Editing a minibinder against 3-dehydroquinate dehydratase

How can a small helical protein cover nonpolar surface while satisfying the charges and backbone groups scattered around it? That is the problem posed by this largely helical site on 3-dehydroquinate dehydratase from Rhodobacterales.

Target sequence: MKIACTMSNARGGTDLLLWSLAARMQAAGVTLCGTVQTNTDCGDDKPCDMDVKILPDGPVVRISQSLGAGSRGCRLDPQALESAIGLSEAFLPQADLLFVNKFGKQEASGRGFRPLIAEALARDIPVLVGLNSLNAEAFETFTGGMAERLEPTEAAVEAWLWTALGSDPDRWAATRGARQSA

Starting 70-residue binder: MSEEEKAEMRAELLRILEELEAELQDMRNYFKEHLDEMTEEQQEQRKREYRSVEMRKEAAKLAIELLDRQ

The two are predicted to dock like this:
């Protein structure tokens, strides 16, 4: 089964890694679906604003919300997440890879990106998932222990991506060149 | 998602599910027919491959189930 996860211990490190890899794979001509995350306004005493870019070239969607003083609810905006999922669903049948920026509380409870991940796996589309420590156990349960846990480096994750595609950058480029001459 | 789009996706997921079930049956037949000829390593590799296809079948069933709940 073609699913892997990665988790960096550095603040925002997983998000930066997936962002960089998405750019690299797109530059190589790989068609991506899903989301990569960027964080802004990160203060020592406040949570970051969270935005996702809908791959391949879709809009940036704010997925965090301000709940005001006294709120103990999840900062994730469910409506914004639903919008990101809907846009990703439109591209999935045409995609070579699915990136899910985070398997989080929504996915652990069976919502969020979980249906999109299930569809991708059914279609034999490789899935790369960002994790944090809070949701690692739920992800392991969801995948039945079949997911590969990757070192959080560009080299390790990119190697897995090419293996999952059954290719490499040179072979992939040659295939695109041949299709263009037809 | 429109009712037409849901029906088209459902039909595709059902087709994928049928293909995976046929693949699983072929794998079971091959294993039964060649068990005496396989090393332990070859048996373990085939079990891993079978498990992988089985998990894809379960994912297709889940995708259909979630589609039907919309």

All structures and effects on binding here are computed estimates, plausible but unmeasured. Each design is made from, and compared with, the best one so far, called the parent. Edited positions always belong to the binder.

Problem: What does R56Y, in helix 2, do?

Solution: It is expected to reduce affinity greatly. Arg56 hydrogen-bonds to the backbone of target Leu121 and Ala122 and forms a salt bridge with target Asp124. With tyrosine, no reliable binding arrangement emerges, probably because a neutral ring cannot replace arginine's charge and multiple hydrogen-bond donors.

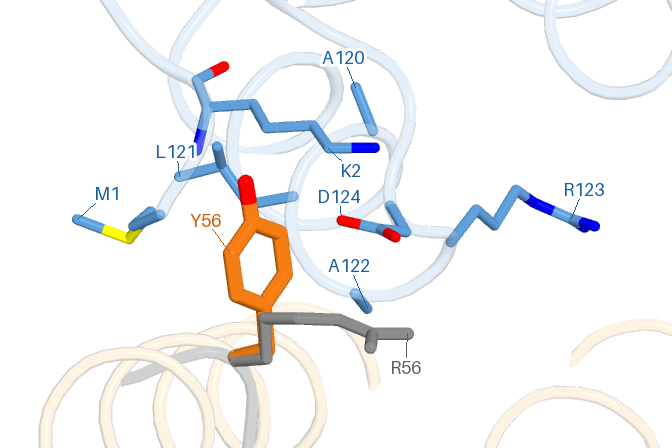
R56Y overlaid on the parent's pose, with the old side chain gray, the new one orange, and target residues including Leu121, Ala122 and Asp124 blue. Here and below, any dashes link polar atoms that lie close in one sampled model; only those that persist from model to model count as bonds in the text.

Problem: How do L13Y in helix 1 and L62K in helix 2 fare together?

Solution: The pair is predicted to be strongly deleterious. In the parent, Leu13 grazes target Glu119 and Ala122, while Leu62 rests on target Ala118. The new design cannot be placed with confidence, so neither edit can be singled out.

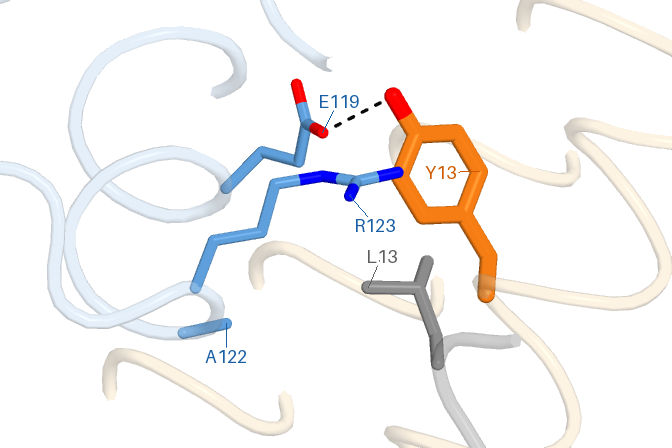
L13Y beside target Glu119, Ala122 and Arg123.

Problem: What follows from E12W in helix 1?

Solution: This edit is expected to reduce affinity sharply. Glu12 pairs with target Arg123, whereas the tryptophan design has no dependable docking position. Trading a complementary charge for a bulky ring is a likely cause.

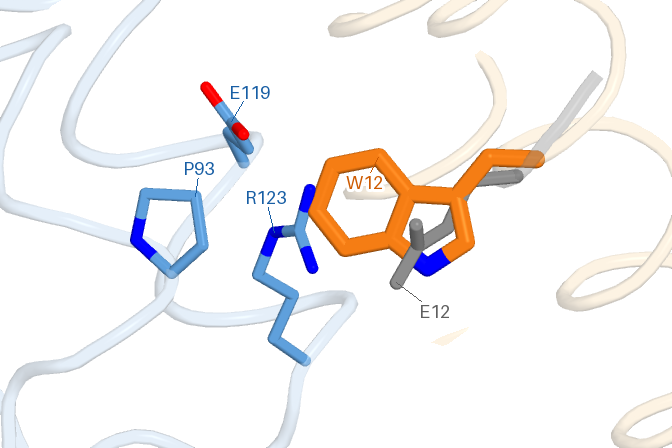
E12W overlaid on the parent's pose, near target Pro93, Glu119 and Arg123.

Problem: What about M1S, in the binder's N-terminal loop, with A63Q in helix 2?

Solution: The combination is predicted to be highly deleterious. Binder Met1 only brushes target Glu89, but Ala63 sits against target Ala118 and Glu119. The binding mode becomes uncertain; glutamine may crowd that close contact, though its effect is not isolated.

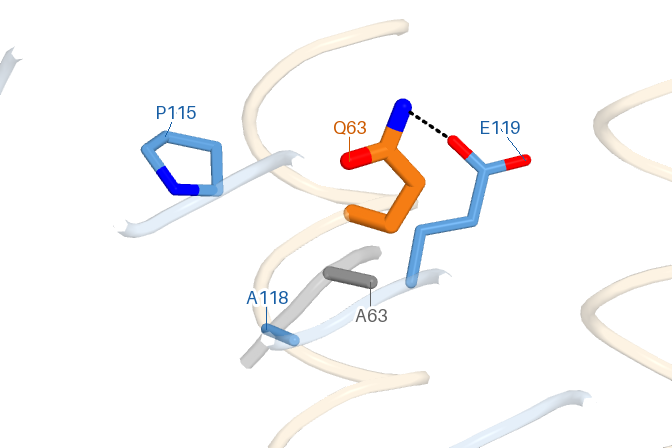
A63Q with target Pro115, Ala118 and Glu119.

Problem: How does L66Y, late in helix 2, affect binding?

Solution: It is expected to enhance affinity greatly, and this design becomes the parent. Both leucine and tyrosine lie against target Pro115. Aromatic faces often stack well on proline rings, which may explain the gain despite the unchanged partner.

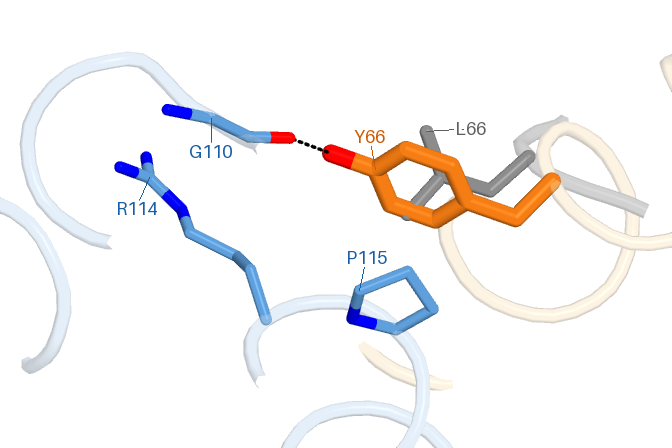
L66Y near target Gly110, Arg114 and Pro115.

Problem: What happens when E12D in helix 1 accompanies A63I in helix 2?

Solution: The pair is predicted to be strongly deleterious. Asp12 forms a salt bridge with target Arg123, which Glu12 scarcely reaches in this parent. Position 63 keeps target Ala118 but exchanges Glu119 for Pro115, while binder Leu62 and Tyr66 lose their contacts with target Ala118 and Pro115, respectively. Isoleucine may be wedging its neighbors away.

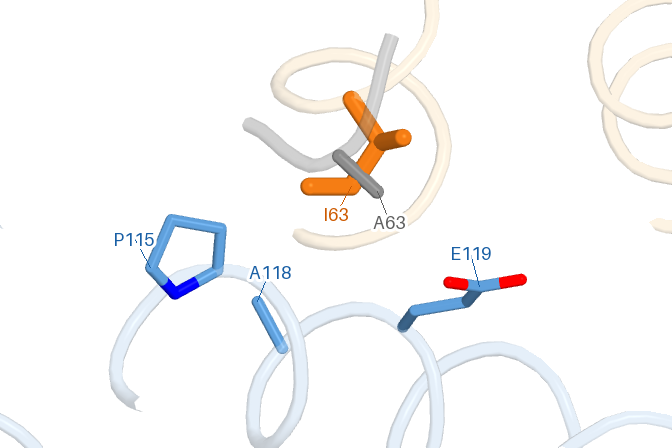
A63I facing target Pro115, Ala118 and Glu119.

Problem: What is the effect of R56K in helix 2?

Solution: It is expected to reduce affinity substantially. Lys56 forms a salt bridge with target Asp124, and binder Ser52 gains packing against target Met1, but arginine's hydrogen bonds to the backbone of target Leu121 and Ala122 disappear. Together with the tyrosine result, this suggests that those bonds matter more than charge alone.

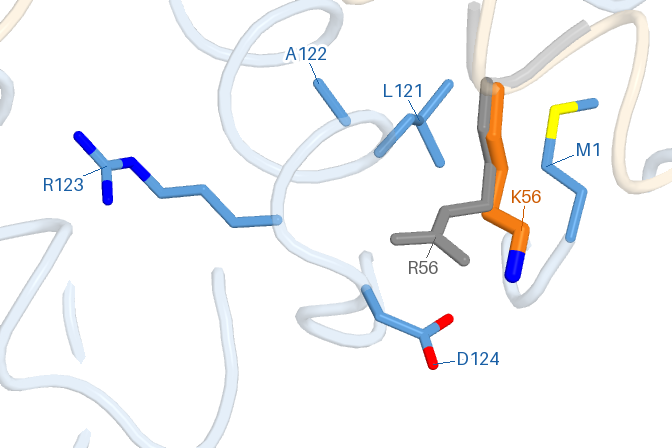
R56K with target Leu121, Ala122 and Asp124.

Problem: How does S52K, in helix 2, compare with the parent?

Solution: It is predicted to be deleterious. Ser52 hydrogen-bonds to the backbone of target Met1, whereas Lys52 merely skims target Met1 and Met146. A short hydroxyl side chain seems better placed for that bond than a long, flexible amine.

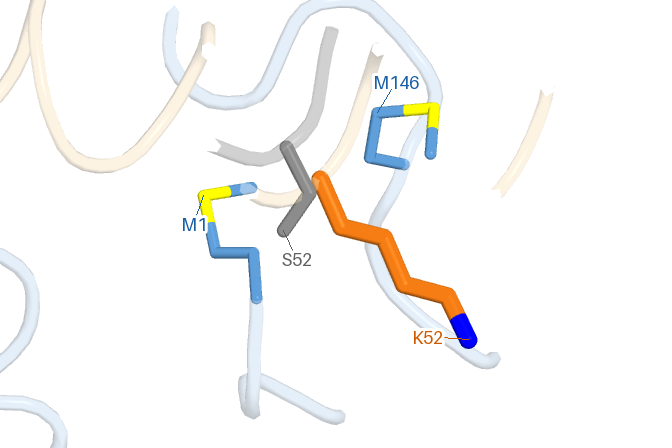
S52K beside target Met1 and Met146.

Problem: What does A59P do within helix 2?

Solution: It is expected to reduce affinity severely. Ala59 nestles against target Ala118, and with proline no convincing complex is found. Proline lacks the backbone hydrogen needed for helical bonding, so it probably distorts this part of the binding face.

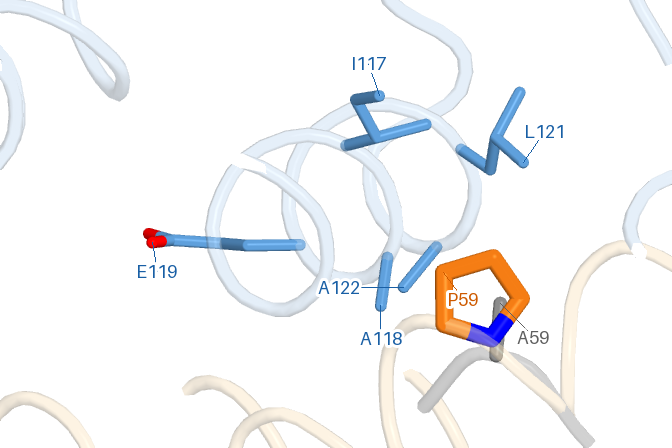
A59P overlaid on the parent's pose, near target Ala118, Leu121 and Ala122.

Problem: What results from L13R in helix 1 plus A60V in helix 2?

Solution: Together they are predicted to be highly deleterious. Leu13 and Ala60 both lightly touch target Ala122, and Leu13 also grazes target Glu119. The edited binder has no reliable placement. Added charge or bulk may disturb the packing between its helices, but the contacts do not settle this.

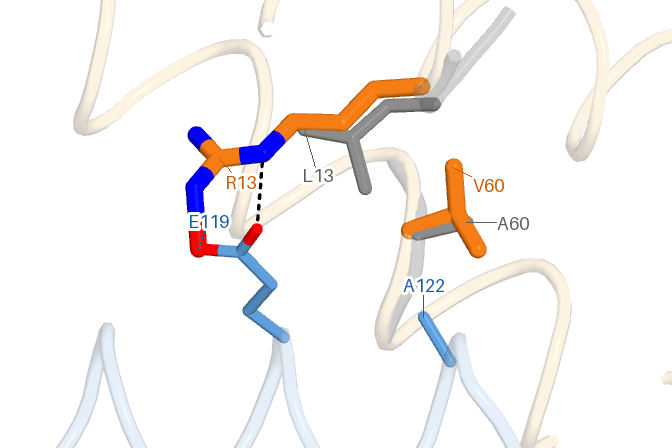
L13R and A60V with target Glu119 and Ala122.

Problem: How do R48K and M55K, both in helix 2, fare?

Solution: The pair is expected to reduce affinity greatly. Position 48 loses its faint contact with target Met146. Lys55 keeps methionine's contact with target Met1 and adds Met146, but placing a charge against those nonpolar side chains may be costly. Either edit could contribute.

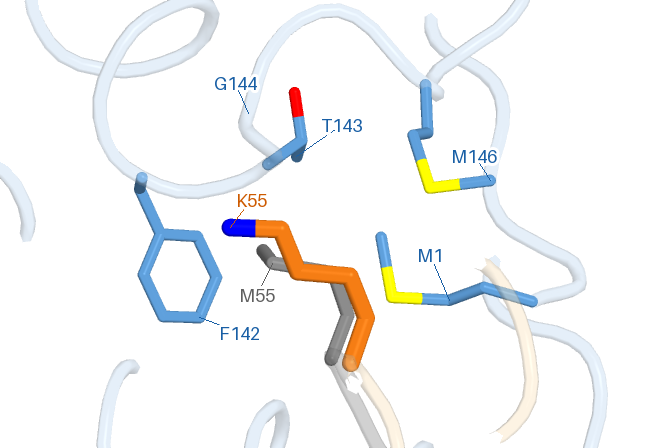
M55K among target Met1, Thr143 and Met146.

Problem: What comes of combining L62E and A63V in helix 2?

Solution: The pair is predicted to be beneficial, and both edits join Tyr66 in the parent. Where Leu62 rested on target Ala118, Glu62 lies along target Arg114 and forms a salt bridge with it. Val63 retains alanine's contacts with target Ala118 and Glu119, and binder Ser52 gains packing against target Met1. The new charge pair, a snugger fit at position 63, or both may be responsible.

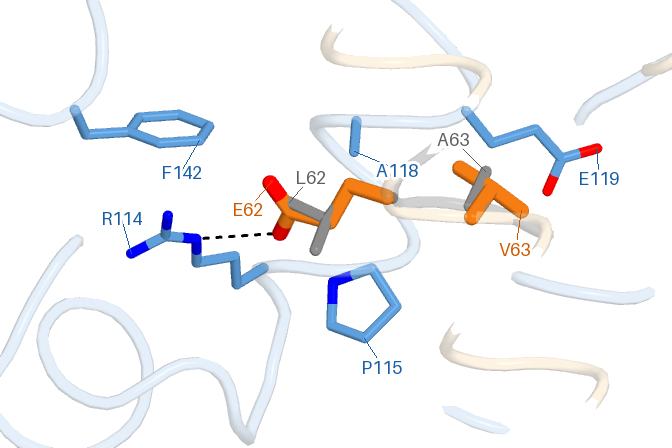
L62E and A63V near target Arg114, Ala118 and Glu119.

Problem: What does L13K, in helix 1, do by itself?

Solution: It is expected to reduce affinity sharply. Leu13 makes only glancing contact with target Ala122, yet lysine leaves the binding mode unresolved. That contact hardly explains the loss; since the tyrosine and arginine designs also fare badly, leucine may support the binder's own fold.

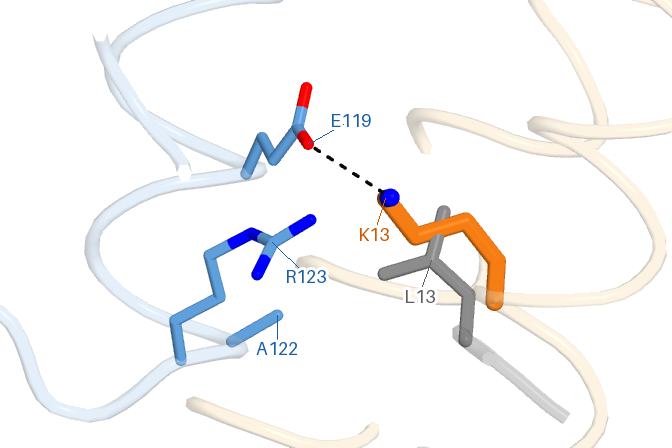
L13K beside target Glu119, Ala122 and Arg123.

Problem: How does M9D in helix 1 perform alongside E62H in helix 2?

Solution: The combination is predicted to be strongly deleterious. Met9 leans on target Glu119, whereas Asp9 brings a like charge close to it. Asp9 pairs with target Arg123 and binder Ile16 gains contact there, but binder Glu12 loses its bridge to that arginine. His62 gives up target Arg114 and finds no stable partner. Repulsion and lost bridges may both count.

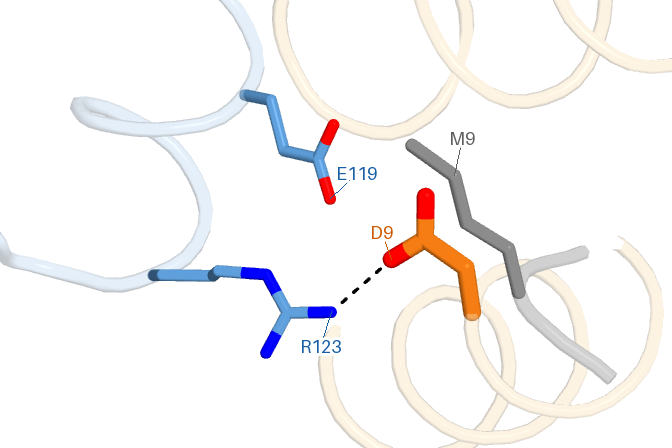
M9D with target Glu119 and Arg123.

Problem: What is the effect of M9R in helix 1?

Solution: It is expected to enhance affinity and is carried forward. Arg9 keeps methionine's contact with target Glu119 and adds a salt bridge to it, along with packing against target Pro93 and a hydrogen bond to the backbone of target Glu89. Binder Ile16 gains contact with target Arg123. These additions apparently outweigh Arg9's proximity to that positive residue and the loss of binder Glu62's packing against target Arg114, whose salt bridge survives.

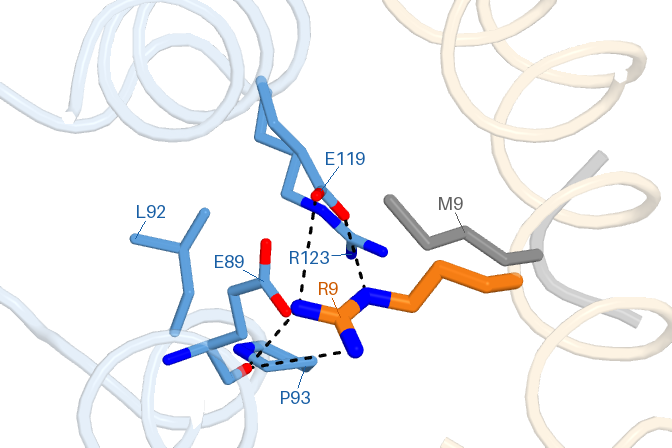
M9R near target Glu89, Pro93, Glu119 and Arg123.

Problem: What do R56W and A60R, both in helix 2, do together?

Solution: They are predicted to be strongly deleterious. In the parent, Arg56 hydrogen-bonds to the backbone of target Leu121 and Ala122 and lies against target Asp124, while Ala60 just reaches target Ala122. No trustworthy model of the edited complex emerges. Tryptophan, like tyrosine and lysine, probably cannot reproduce those backbone bonds, though a long, charged side chain at position 60 may also contribute.

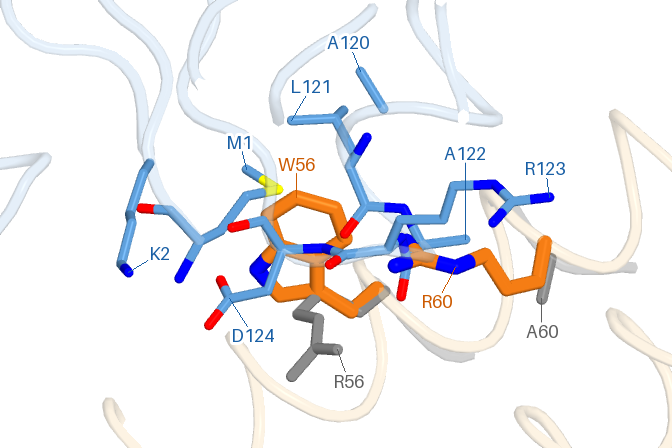
R56W and A60R overlaid on the parent's pose, near target Leu121, Ala122 and Asp124.

The best design overall carries M9R, L62E, A63V and L66Y. Together these edits are expected to enhance affinity greatly over the start, and the interface is modelled with confidence.

Final sequence: MSEEEKAERRAELLRILEELEAELQDMRNYFKEHLDEMTEEQQEQRKREYRSVEMRKEAAKEVIEYLDRQ

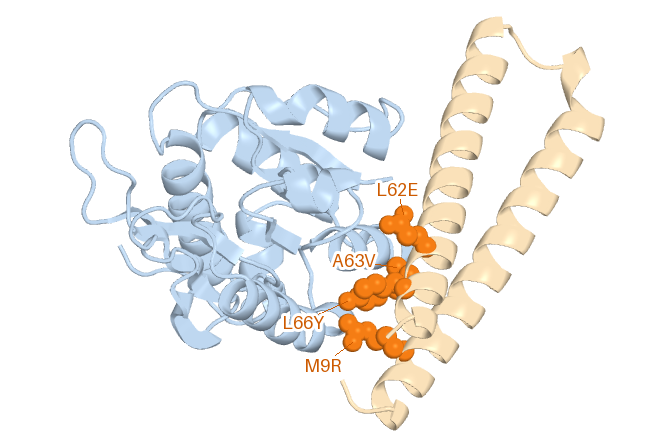
The final complex, with the target pale blue, the binder pale orange and the side chains that differ from the start as orange spheres.

For this target, the predictions favor a binder that engages exposed backbone: arginine at position 56 for target Leu121 and Ala122, and serine at 52 for target Met1. They also favor matched charges, with Arg9, Glu12 and Glu62 facing target Glu119, Arg123 and Arg114, respectively, although Glu62's benefit is seen only together with Val63.

For packing, they favor methionine at 55 against target Met1 and Met146, compact Ala59 and Val63 against target Ala118, and Tyr66 on target Pro115, where in the final model it also hydrogen-bonds to target Glu89. Binder Leu13 is best retained. The predictions argue against proline at 59, tryptophan at 12, tyrosine at 56, and lysine at 13, 52 or 56. Paired edits suggest, less certainly, avoiding an acid at 9, lysine at 55, added bulk at 60 and anything larger than valine at 63.